# Swapping side chains in a minibinder for an ArnR1-like protein

The target is an archaeal ArnR1-like winged helix-turn-helix domain-containing protein.

Target sequence: MSLEFLTRSDVREILFELMWGDRFVRDLKTKTSSDDEFIEIKKRLLEDELVYDLRGDNNSPYLSLTDKGVAIVNRLYEVERILEGEDIDAD

Starting binder: NYSLKEQLDLLDEYYKKYKETKDKEVIKKFFTSPAFSFSAELVNYHEKNGILEEKFEKLYRRVKR

In silico complex, binder last:
Amino acid sequence: MSLEFLTRSDVREILFELMWGDRFVRDLKTKTSSDDEFIEIKKRLLEDELVYDLRGDNNSPYLSLTDKGVAIVNRLYEVERILEGEDIDAD
Amino acid sequence: NYSLKEQLDLLDEYYKKYKETKDKEVIKKFFTSPAFSFSAELVNYHEKNGILEEKFEKLYRRVKR
């Protein structure tokens, strides 16, 4: 997975939603400009093992972070905390 | 709309209350908070399967190091 992919605003918004908990695919699609774009993002997240593709009631698809996905999103999350004014010594 | 800091503060508040009271309704109330946009359908599914406390504990550890 390229670093450029992780800097995309739609990818970060999806990962940030998943940081707080599992989400139905139908709710994550709203973070992208089109269904085709979401399908491509989901495919790449699965290929790099950042998410599980799971089914809830009525076979409704939802995503959940893997341990690797958690590690990635924690780094992105730390960046967001710094940008919002948390003082962190950046030696 | 909530900032990341506001969301972190809310998580910390609910986690402390849960650890003080051991009241599982505190967890359910957290997952119904408007600050996080959780799906009620998915929260109920996880509660029915007995994994909601696990999801809450993992969330806290993931964001509060």

All structures and binding changes here are computed predictions, not measurements.

## L42P

Is binding gained or reduced with L42P?

Prediction: Reduced. The reference, meaning the best design so far, remains the starting binder.

Leu42, in the binder's third helix, nestles against target Asp22, Arg23, Phe24 and Tyr62. Proline loses Arg23, and binder Ser39 slips off target Phe24. Lacking a backbone NH, proline may also unsettle the helix.

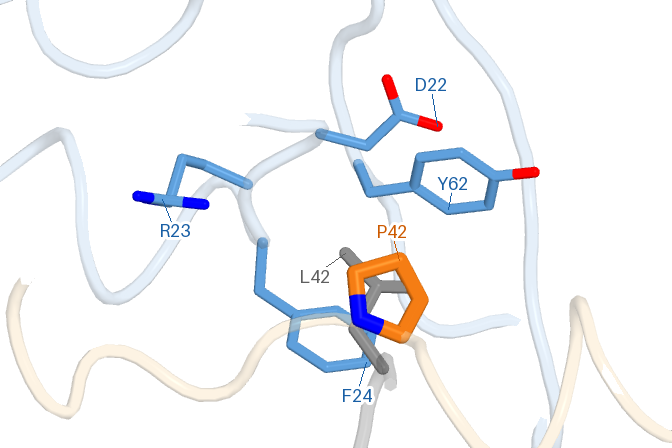
L42P beside target Asp22, Arg23, Phe24 and Tyr62, with the old side chain gray, the new one orange and target residues blue. These views use one predicted model apiece and draw its polar contacts as dashes; the text follows the consensus of the predictions, so the two can differ.

## S39I

Is binding to the target enhanced in the S39I mutant?

Prediction: No, diminished.

Ser39 sits in a binder loop against target Phe24. Isoleucine meets target Asp27 instead, suggesting that the branched side chain fits poorly and ends up presenting a greasy surface to a charge.

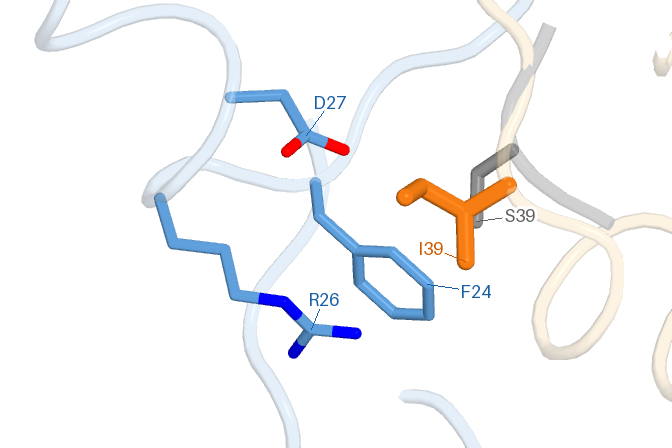
S39I with target Phe24, Arg26 and Asp27.

## L59W

What happens to binding when the binder carries L59W?

Prediction: Binding probably deteriorates.

Leu59, in the binder's fourth helix, rests on target Trp20. Tryptophan keeps that contact and adds Gly21, but the binder's loop shifts its backbone hydrogen bond with target Arg23 from Phe36 to Ser37. The larger ring may crowd its neighbors.

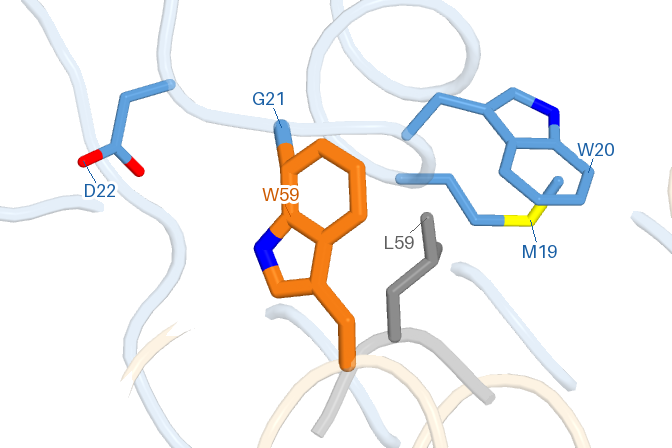
L59W with target Met19, Trp20, Gly21 and Asp22.

## A40K

Should I expect A40K to leave binding intact, or change it?

Prediction: Leave it intact.

Neither side chain at this third-helix position holds a contact with the target. Binder Phe38 loses its packing against target Trp20 and Arg23, apparently at little cost.

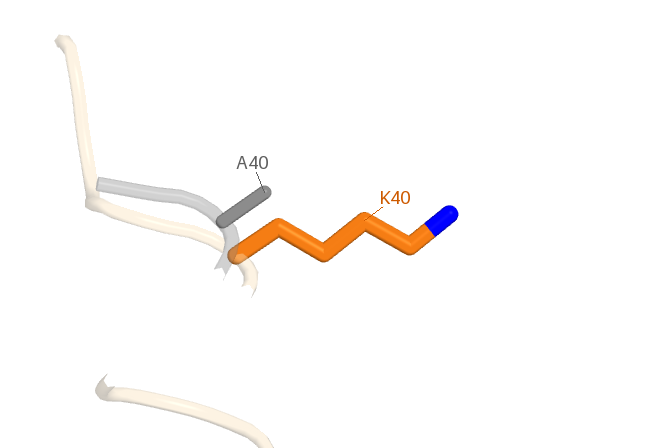
A40K, with no target residue near enough to draw.

## K5Y

Relative to the reference, is K5Y a tighter or a looser binder?

Prediction: Neither; expected affinity is about the same.

Lys5, in the binder's first helix, has no lasting target partner, and tyrosine only grazes target Glu86. The ring seems to find too little surface to matter.

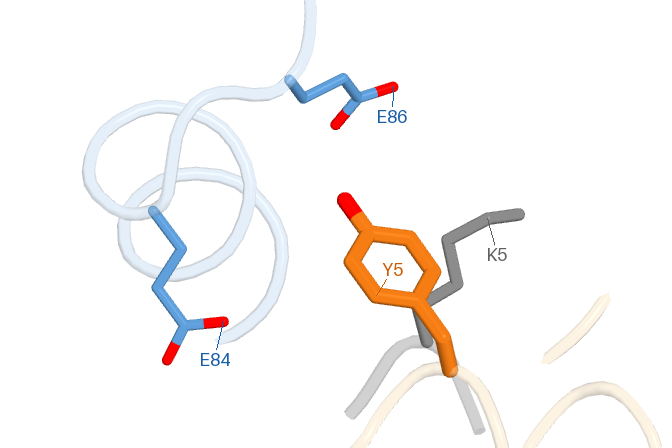
K5Y with target Glu84 and Glu86.

## L4Y

Is binding gained or reduced with L4Y?

Prediction: Gained, by a wide margin. This mutant becomes the reference.

Leu4, in the binder's first helix, touches target Phe16, Tyr77 and Glu84. Tyrosine keeps Tyr77 and exchanges the others for Met19, Trp20 and Arg81. Its broad ring plausibly suits these aromatic and long side chains better. Two new hydrogen bonds may help too: binder Gln7 to target Trp20, and binder Tyr45 to the backbone of target Arg55.

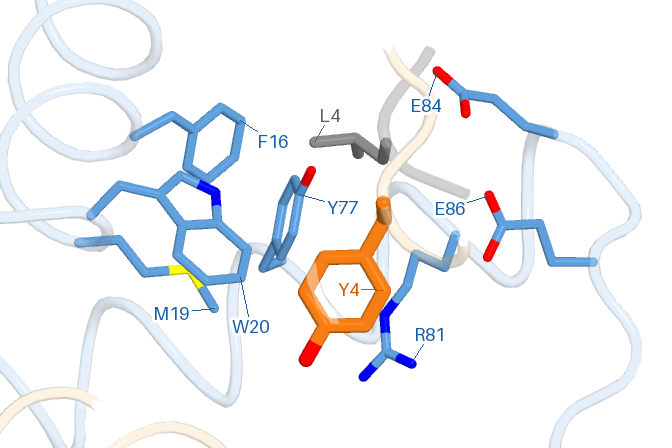
L4Y among target Phe16, Met19, Trp20, Tyr77, Arg81 and Glu84.

## K55A

Does the K55A swap enhance binding?

Prediction: No, it diminishes it.

Lys55, in the binder's fourth helix, forms a salt bridge with target Asp22. Alanine has neither the charge nor the reach to replace it, which likely explains the decline.

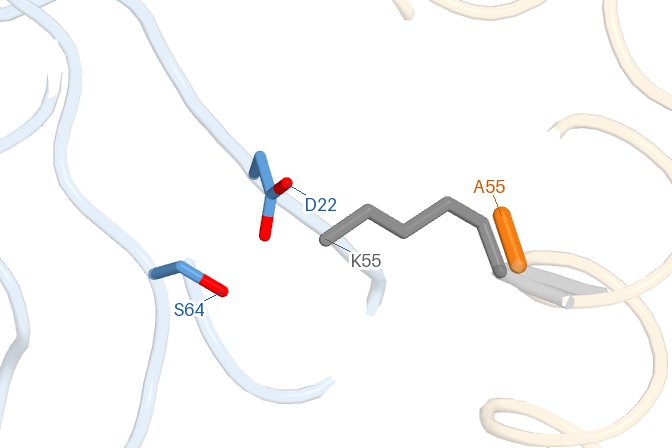
K55A with target Asp22 and Ser64.

## R65P

What happens to binding with R65P?

Prediction: Binding probably stays level.

Arg65, the binder's last residue, only brushes target Asn74 in the reference, and proline makes no steady contact. At this loose end there seems to be little to disrupt.

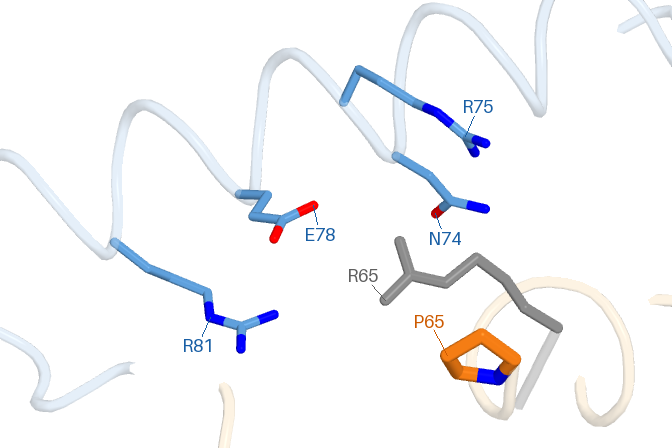
R65P with target Asn74, Arg75, Glu78 and Arg81.

## L8K

Should I expect L8K to leave binding intact, or change it?

Prediction: Change it, for the better. The reference is now L4Y/L8K.

In the first helix, leucine and lysine alike just skim target Trp20, so contacts do not explain the gain. Perhaps the position is exposed enough to prefer a side chain that is comfortable in water.

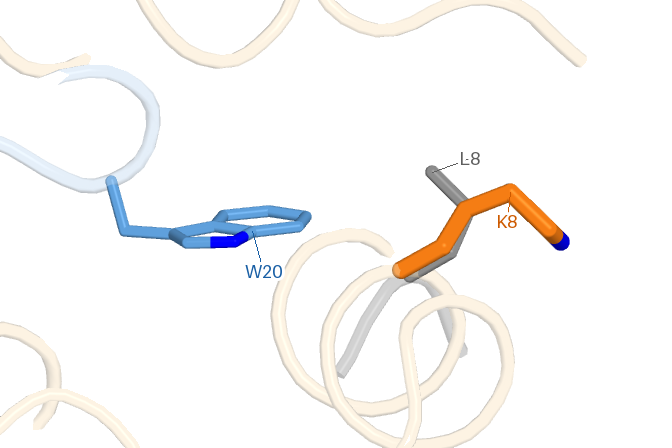
L8K beside target Trp20.

## K8I

Is K8I a tighter or a looser binder than the reference?

Prediction: Looser, so binder Lys8 stays.

Isoleucine sits more fully against target Trp20, and binder Arg65 gains a salt bridge with target Glu78. Those additions do not account for the decline, though a preference for charge over grease at position 8 would fit.

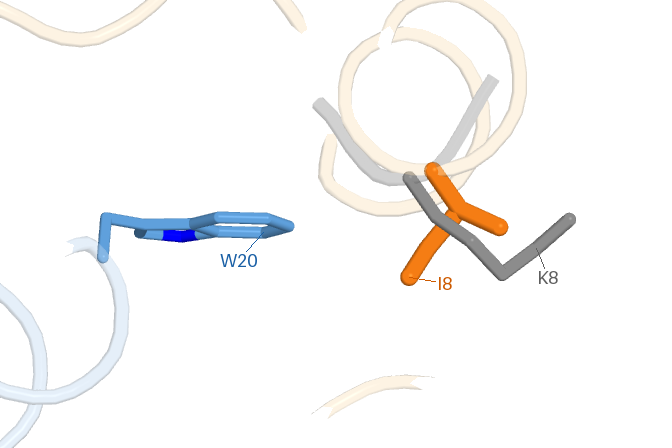
K8I beside target Trp20.

## Q7K

Is binding gained or reduced with Q7K?

Prediction: Gained. The reference becomes L4Y/Q7K/L8K.

Gln7, in the binder's first helix, lies against target Trp20 and hydrogen-bonds to it. Lysine keeps only the packing. Attraction between its positive charge and the aromatic ring could outweigh the lost bond, though the contacts alone do not show this.

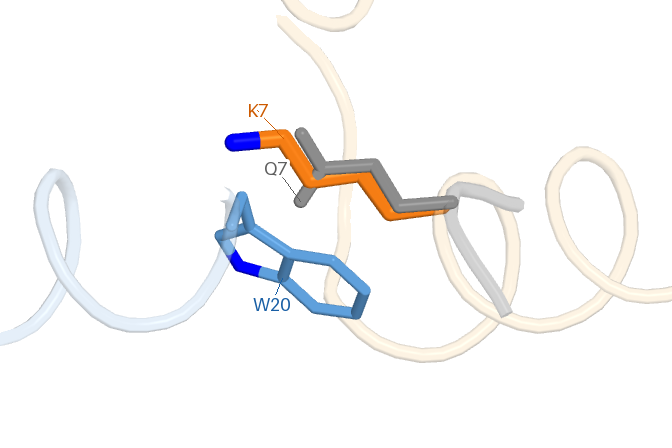
Q7K beside target Trp20.

## H46L

Is binding enhanced in the H46L mutant?

Prediction: No, essentially unaltered. The reference keeps His46.

This third-helix histidine hydrogen-bonds to target Asp22 and leans on Tyr62, while leucine hardly reaches either. New contacts may compensate: binder Tyr45 meets target Tyr62, and binder Lys55 presses against target Asp22 and hydrogen-bonds to Ser64.

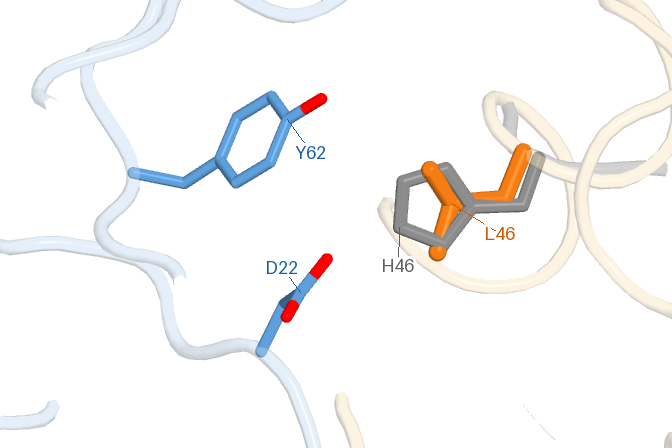
H46L with target Asp22 and Tyr62.

## R62F

What happens to binding when the binder carries R62F?

Prediction: Binding probably deteriorates.

From the binder's fourth helix, Arg62 hydrogen-bonds to the backbone of target Leu18 and Met19 and lies against Met19 and Val70. Phenylalanine retains Val70 and a backbone hydrogen bond to target Asn74. Its ring cannot replace arginine's hydrogen-bond donors, the likely source of the loss.

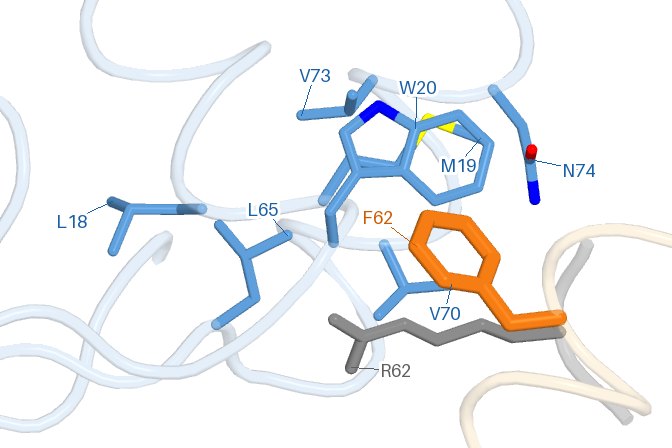
R62F with target Leu18, Met19, Val70 and Asn74.

## L42W

Should I expect L42W to leave binding intact, or change it?

Prediction: Change it, very much for the worse.

Tryptophan keeps target Phe24 and hydrogen-bonds to the backbone of Asp22, but gives up leucine's packing against Asp22, Arg23 and Tyr62. Binder Tyr45 and His46 also lose their hydrogen bonds to the target. The ring is probably too large for the third helix to seat properly.

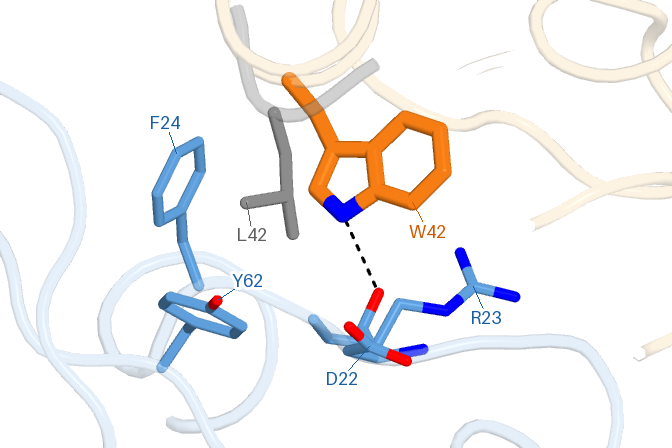
L42W with target Asp22, Arg23, Phe24 and Tyr62.

## K48G

Relative to the reference, does K48G bind more tightly or more loosely?

Prediction: Neither; modelled affinity roughly matches the reference, which stays.

Glycine removes the salt bridge between Lys48, in the binder's third helix, and target Asp57. Water may screen this pair enough that it contributes little.

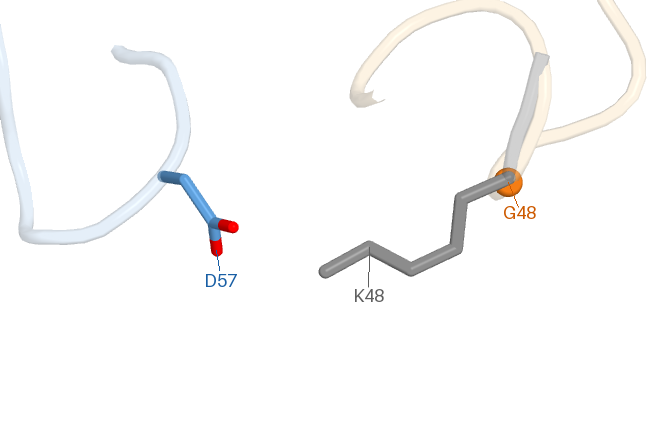
K48G beside target Asp57.

## K7W

Is binding gained or reduced with K7W?

Prediction: Reduced, sharply.

Like lysine, tryptophan rests on target Trp20. Elsewhere, binder Phe38 leaves target Gly21, and binder His46 loses target Tyr62 and trades its hydrogen bond to Asp22 for simple packing. The swap removes a charge, and its bulk may shift the whole binder.

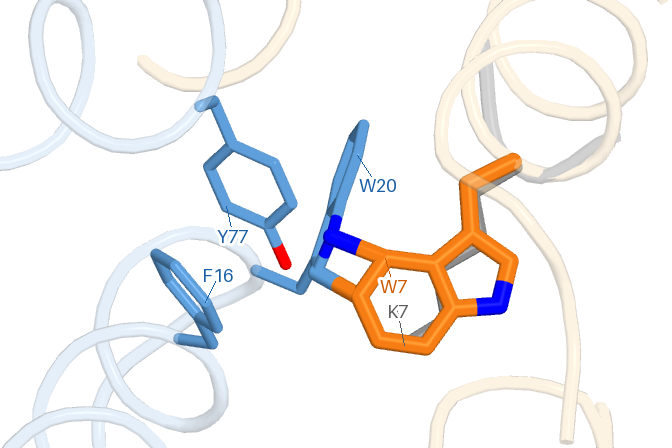
K7W with target Phe16, Trp20 and Tyr77.

## K8M

Is binding enhanced by the K8M swap?

Prediction: No, diminished.

Methionine makes fuller contact with target Trp20. Binder Arg65 pairs with target Glu78, while binder Lys64 moves away from target Asn74 and Arg75. These mixed changes offer no clear cause, but methionine joins leucine and isoleucine in trailing lysine, suggesting that the charge matters.

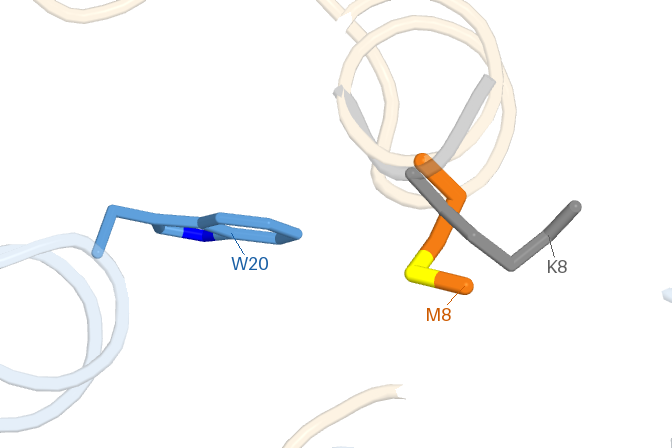
K8M beside target Trp20.

## L4Y/Q7K/L8K

The best design overall carries L4Y/Q7K/L8K. It is predicted to bind far better than the starting binder, with a confidently modelled interface.

Final sequence: NYSYKEKKDLLDEYYKKYKETKDKEVIKKFFTSPAFSFSAELVNYHEKNGILEEKFEKLYRRVKR

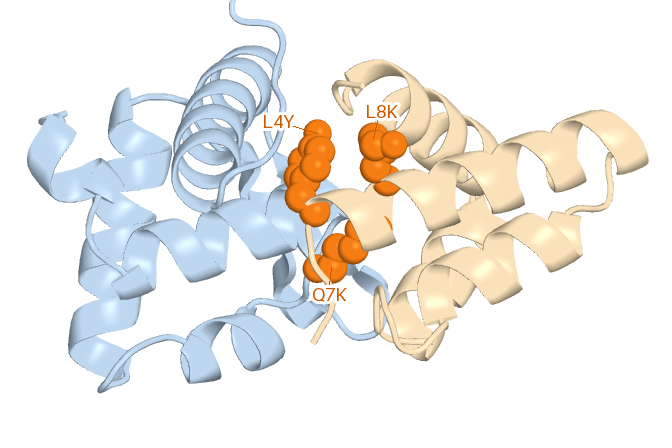
The final complex, with the target pale blue, the binder pale orange and the L4Y/Q7K/L8K side chains as orange spheres.

## What this target wants from a binder

The predictions favor a binder that covers two patches. Around target Trp20, Tyr77 and Arg81, they prefer tyrosine at binder position 4, the largest gain, along with lysines at 7 and 8 and leucine at 59. Nearby, binder Arg62 supplies hydrogen bonds to the target's backbone.

Around target Asp22, Phe24 and Tyr62, they favor a small serine at binder position 39, a medium-sized leucine at 42 and a positive Lys55 to pair with Asp22. Binder positions 5, 40, 46, 48 and 65 each tolerate the one swap tried.

The predictions argue against tryptophan at binder positions 7, 42 and 59, proline at 42, isoleucine at 39 and greasy side chains at 8, and against stripping the polar contacts from Lys55 or Arg62.